The target is a cupin domain protein from Planctomycetota.

Target sequence: MDIPQVINAGDASIGDMGQGYLVTGKNVDLRRWDEEPGNACQSSCRDYETVGYLISGQMEIEINGQCATLNPGDSWLVPAGAKHHYRIIETIVAIEATSPPGRFQHKDE

Starting nanobody, numbered sequentially along the chain: DVQLQESGGGLVQAGGSLRLSCAASGSILSLDAIGWWRQAPGKEREFVARINLFGSIKLADSVKGRFTISIDSAENTLALQMNRLKPEDTAVYYCFAVLLRRYWGQGTQVTVSS

All structures and binding changes here are computed predictions, not measurements.

## Variant 1: L100Y

In the binder's CDR3, L100 only grazes target H106 and E109. How does L100Y compare with the starting design, our first reference?

It probably binds about as well. Tyrosine rests against target D47, but trading one peripheral contact for another seems to add little. The reference keeps L100.

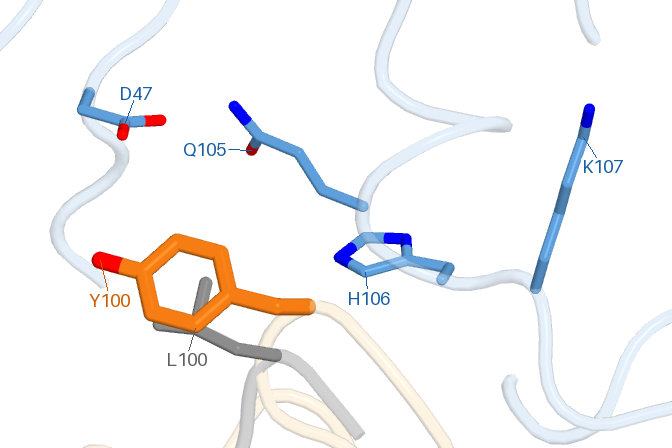
L100Y near target D47 and H106, with the old side chain gray, the new one orange and target residues blue. Dashes in these pictures mark polar contacts in a single prediction; the text goes by what most predictions agree on, which may be fewer bonds.

## Variant 2: D32W, G55A, V98A

Binder D32, in CDR1, lies against target M17, hydrogen-bonds to S44 and forms a salt bridge with R46. G55 in CDR2 skims target G38, N39, A40 and Q42, while V98 in CDR3 touches target D16. Could D32W, G55A and V98A together cost the binder some grip?

Yes, the predicted grip loosens, and the variant cannot be placed reliably. A bulky indole cannot reproduce aspartate's charge pairing, which is a plausible cause, though the mutations were not separated. None is kept.

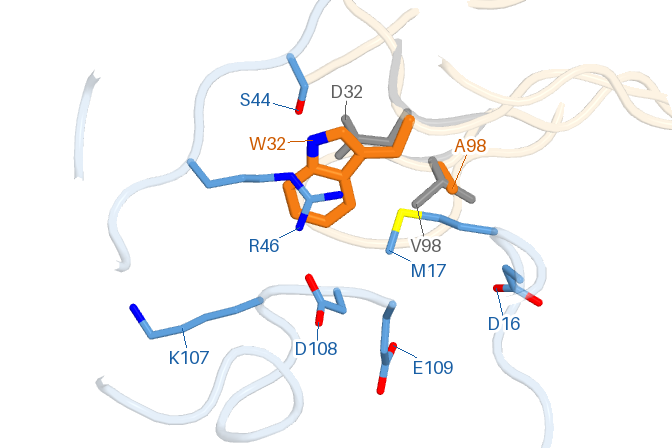
D32W and V98A, overlaid on the reference pose, near target D16, M17, S44 and R46.

## Variant 3: L29H, S30M, R102K

In CDR1, L29 makes a backbone-to-backbone hydrogen bond with target S43, which binder S30 brushes. R102 in CDR3 forms a salt bridge with target D16. What do L29H, S30M and R102K do to affinity?

They raise predicted affinity greatly. H29 keeps the backbone bond and adds hydrogen bonds to target Q42 and the C41 backbone. M30 settles against target S43 and K83, and K102 preserves the salt bridge. Binder L53 also gains target S44, while V98 loses target D16. A closer fit between CDR1 and this target loop probably explains the gain, though no single mutation can take the credit. This becomes the reference.

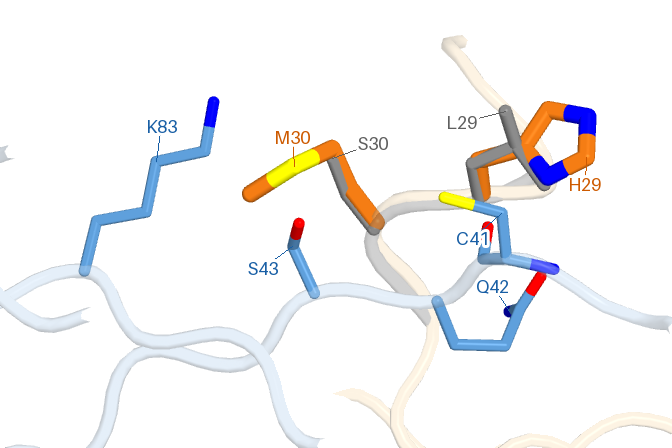
L29H and S30M beside target C41, Q42, S43 and K83.

## Variant 4: H29D, D32A, F54M

Binder H29 bonds to the target's C41–S43 loop, and D32 to target S44 and R46. F54 in CDR2 nestles among target W33, E35, Y86 and I88. Were the binder to carry H29D, D32A and F54M, how would it fare?

Likely far worse than the reference, with no dependable binding geometry. Removing an imidazole, a salt bridge and an aromatic ring may weaken several anchors at once. The reference stands.

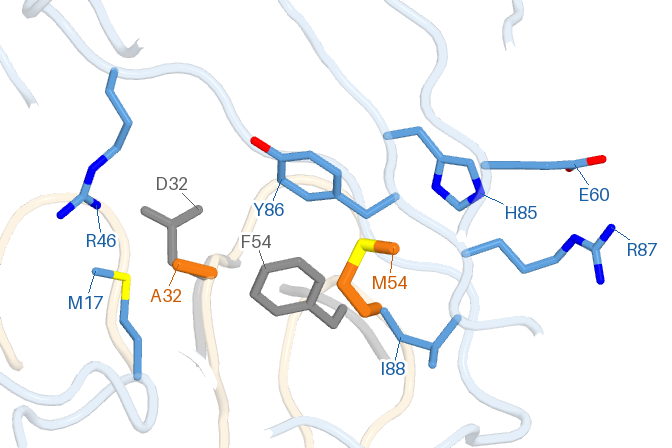
F54M and D32A, overlaid on the reference pose, near target M17, R46, Y86 and I88.

## Variant 5: D32H, N52R, L53F

Binder D32 pairs with target R46. In CDR2, N52 hydrogen-bonds to target E35 and the M17 backbone, and L53 sits against target M17, W33, S44 and Y86. Is the variant with D32H, N52R and L53F a stronger binder?

No, it is predicted to be much weaker, and its placement is uncertain. All three side chains grow, so crowding around target M17 is plausible, on top of the lost negative charge. The mutations are dropped.

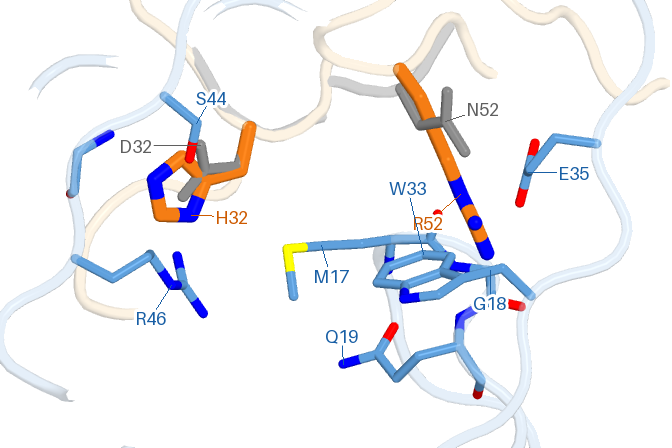
D32H and N52R, overlaid on the reference pose, near target M17, E35 and R46.

## Variant 6: I28V, D32A, K102G

The backbone of I28 in CDR1 bonds to target Q42, while binder D32 and K102 form salt bridges with target R46 and D16, respectively. How does combining I28V, D32A and K102G affect binding?

The variant probably falls far below the reference, and no trustworthy complex emerges. Valine could keep a backbone bond, so removing both charged partners is the likelier cause. Nothing carries forward.

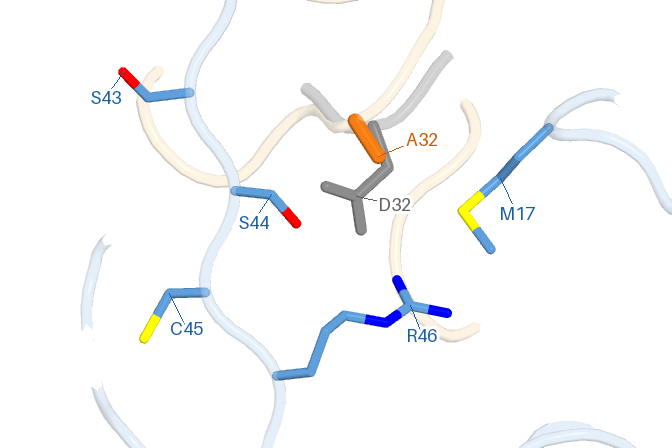
D32A, overlaid on the reference pose, near target M17, S44 and R46.

## Variant 7: M30S, L53F, K102E

Binder M30 touches target S43 and K83, L53 lies by target M17 and W33, and K102 pairs with target D16. Could M30S, L53F and K102E loosen the grip?

Yes, the predicted grip loosens sharply, leaving the binder's position unresolved. Glutamate would face a like charge at target D16, serine offers less surface, and phenylalanine may not fit. Any could contribute, and the reference is unchanged.

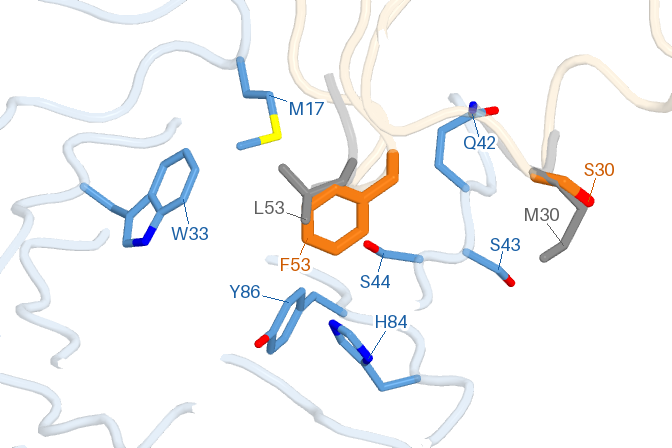
L53F and M30S, overlaid on the reference pose, near target M17, W33, S43 and Y86.

## Variant 8: N52I

Binder N52 rests on target M17 and hydrogen-bonds to its backbone and to target E35. What does N52I alone do to affinity?

It lowers predicted affinity steeply, with no reliable placement. Isoleucine is similar in size but its side chain cannot hydrogen-bond, so this site appears to need the small polar amide. N52 stays.

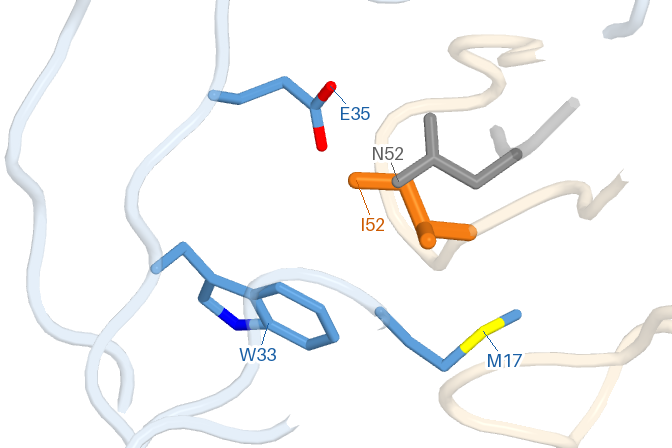
N52I near target M17, W33 and E35.

## Variant 9: L100G, R101S, K102Q

In CDR3, L100 lightly touches target R46 and H106, R101 grazes target H106 and E109, and K102 pairs with target D16. How would a binder carrying L100G, R101S and K102Q fare?

Likely much worse, and its orientation is left in doubt. Losing two positive charges near acidic target residues may matter, and glycine may make the loop floppier. The reference holds.

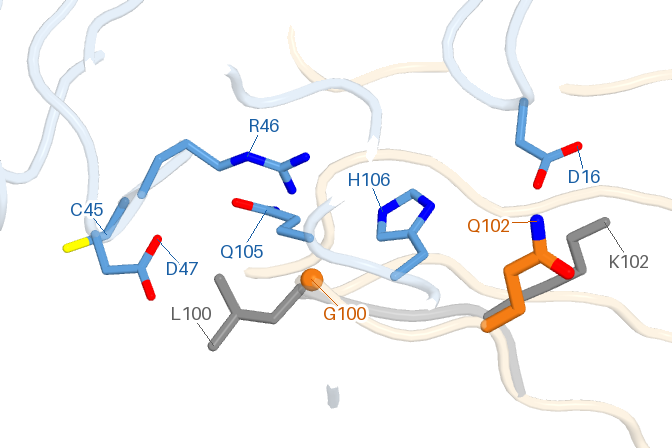
L100G and K102Q, overlaid on the reference pose, near target D16, R46 and H106.

## Variant 10: H29D

Binder H29 hydrogen-bonds to target Q42 and to the backbones of C41 and S43. Is the variant with only H29D a stronger binder?

No, it is predicted to be weaker. Aspartate retains just the backbone bond to target S43, as leucine did, suggesting that histidine's ring supplies useful bonds. The drop is smaller than in variant 4, so D32A, F54M or both probably contributed there. H29 stays.

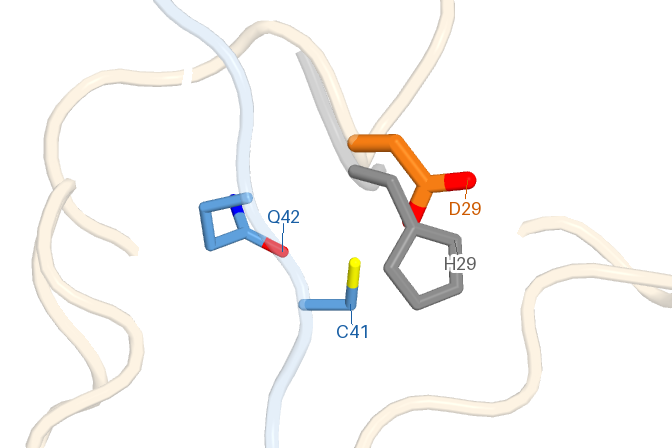
H29D beside target C41 and Q42.

## Variant 11: G55S

With no side chain, binder G55 only skims target G38, N39, A40 and Q42. How does G55S measure up?

It probably outperforms the reference. Serine lies against target A40 and hydrogen-bonds to the backbones of A40 and Q42. Binder H29 gains contact with target C41 and Q42, while L53 loses target Y86. A small hydroxyl seems well suited to this loop's exposed backbone. This is the new reference.

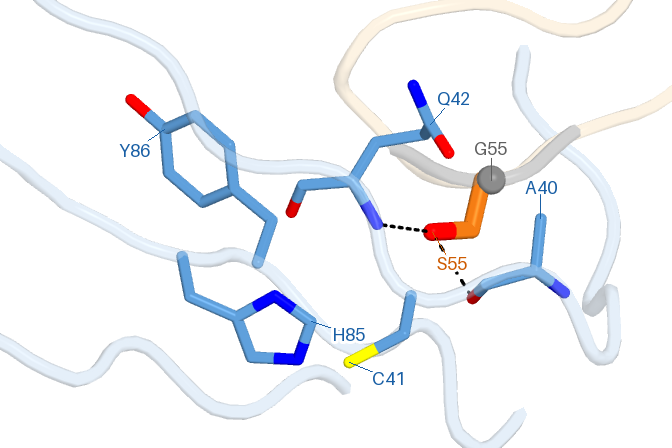
G55S beside target A40, C41 and Q42.

## Variant 12: L53I, S55F, K102N

Binder L53 touches target M17, W33 and S44, S55 bonds to the target backbone at A40 and Q42, and K102 pairs with target D16. Could L53I, S55F and K102N cost some grip?

Yes, a great deal is predicted to go, and no convincing complex forms. Phenylalanine replaces a hydroxyl with bulk, asparagine removes a charge, and isoleucine branches differently. Their effects cannot be separated, and all are discarded.

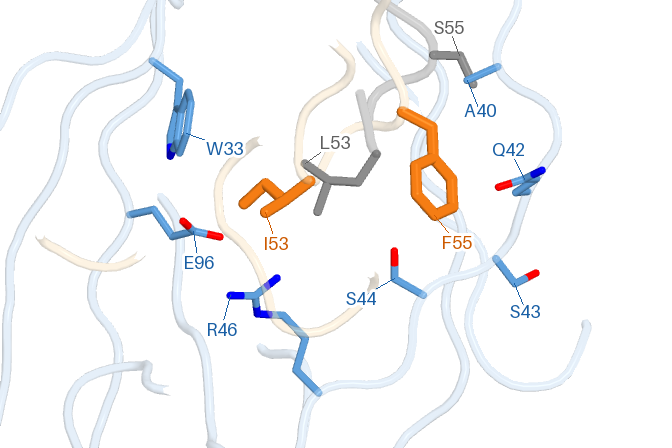
S55F and L53I near target W33, A40, Q42 and S44.

## Variant 13: I51K, N52D, F96A

I51 in CDR2 brushes target A40 and Q42, N52 bonds to target M17 and E35, and F96 in CDR3 grazes target D16. What do I51K, N52D and F96A do to affinity?

They lower predicted affinity greatly, and the binding mode is unclear. Aspartate would lose the amide's hydrogen-bond donor and may repel target E35, while the other mutations might disturb the nanobody's own structure. The reference remains.

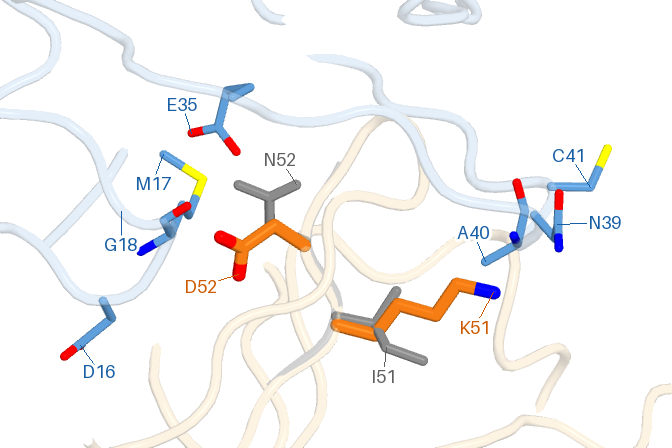
N52D and I51K, overlaid on the reference pose, near target M17, E35 and A40.

## Variant 14: K102R

Binder K102 lies against target D16 in a salt bridge. Were K102R to restore the original arginine, how would the binder fare?

Likely on par with the reference. Arginine makes the same salt bridge, although binder H29 loses its packing with target C41. Either positive side chain seems to serve, which points to the CDR1 mutations as the source of variant 3's gain. K102 is retained.

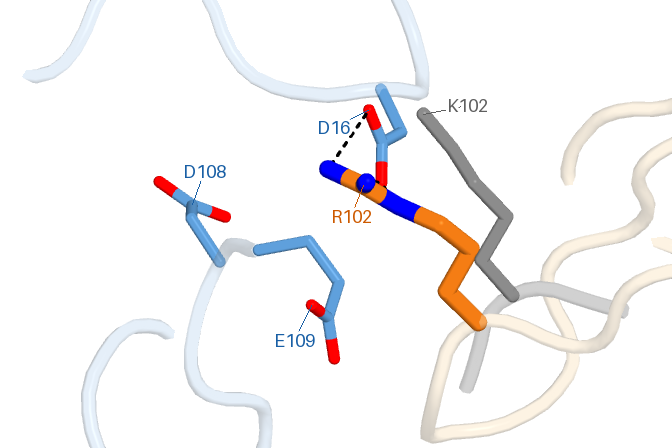
K102R near target D16, D108 and E109.

## Variant 15: R50I

R50 in CDR2 makes only slight contact with target M17, G18 and E35. Is the R50I variant a stronger binder?

No, it is predicted to be far weaker and cannot be positioned with confidence. Such light contacts do not explain the loss. Arginine may complement target E35 at a distance or support the binder's loops. R50 stays.

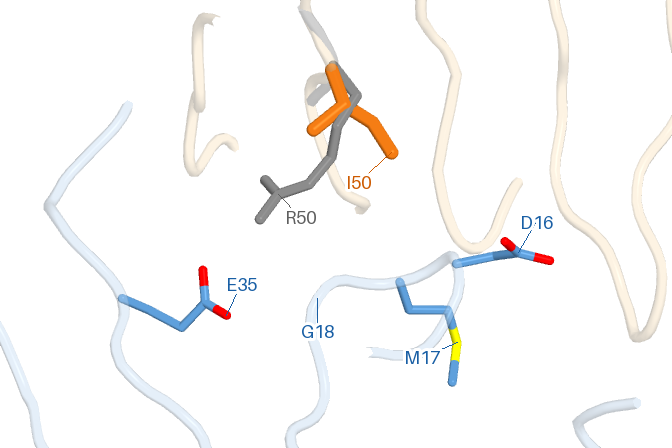
R50I, overlaid on the reference pose, near target M17, G18 and E35.

## Variant 16: L31T

L31 in CDR1 hydrogen-bonds to target Q42 through its backbone. How does L31T affect the binder?

It probably outperforms the reference. Threonine keeps that bond and adds one from its side chain to target Q42, apparently using a polar partner that leucine could not. The mutation is kept.

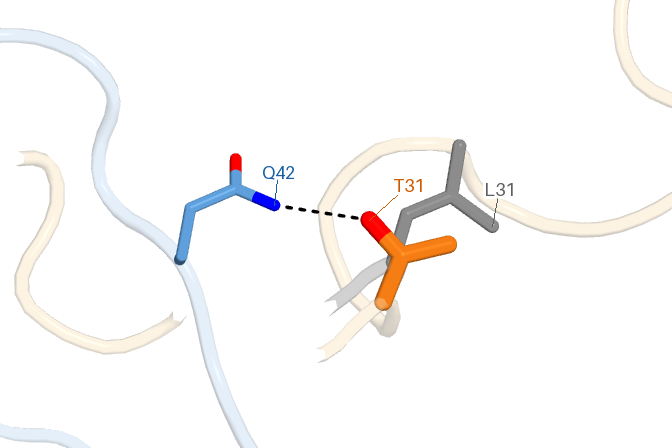
L31T beside target Q42.

## What the predictions favor

The best design carries L29H, S30M, L31T, G55S and R102K. It is predicted to bind far better than the start, with moderate confidence in the modelled interface.

Final sequence: DVQLQESGGGLVQAGGSLRLSCAASGSIHMTDAIGWWRQAPGKEREFVARINLFSSIKLADSVKGRFTISIDSAENTLALQMNRLKPEDTAVYYCFAVLLRKYWGQGTQVTVSS

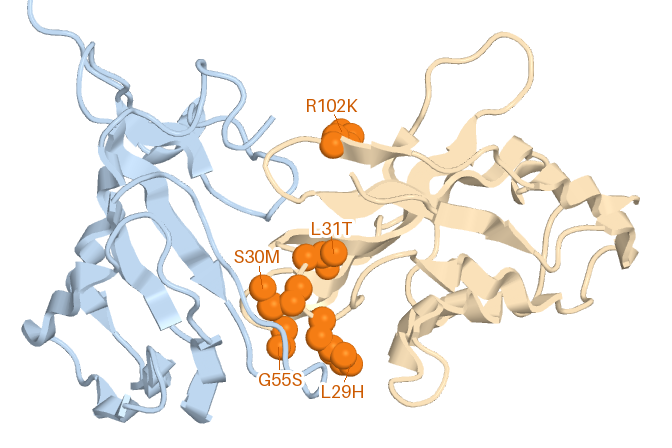
The final complex, with the target pale blue, the binder pale orange and side chains that differ from the start as orange spheres.

The predictions favor hydrogen-bonding side chains along the target's A40–S43 loop: histidine at binder position 29, threonine at 31 and serine at 55, each supported by a single-mutation comparison. M30 adds packing against target S43 and K83, though it was never tested alone.

They also favor keeping binder N52, which links target M17 and E35, and R50, despite its sparse contacts. Binder D32 opposite target R46, lysine or arginine at 102 opposite target D16, and hydrophobic L53 and F54 against target W33 and Y86 all look worth preserving, although the losses there come only from combined mutations. Position 100 tolerates leucine or tyrosine.

The clearest things to avoid are isoleucine at binder positions 50 or 52 and aspartate at 29. Removing either salt bridge, or introducing large rings at 32, 53 or 55, also looks risky.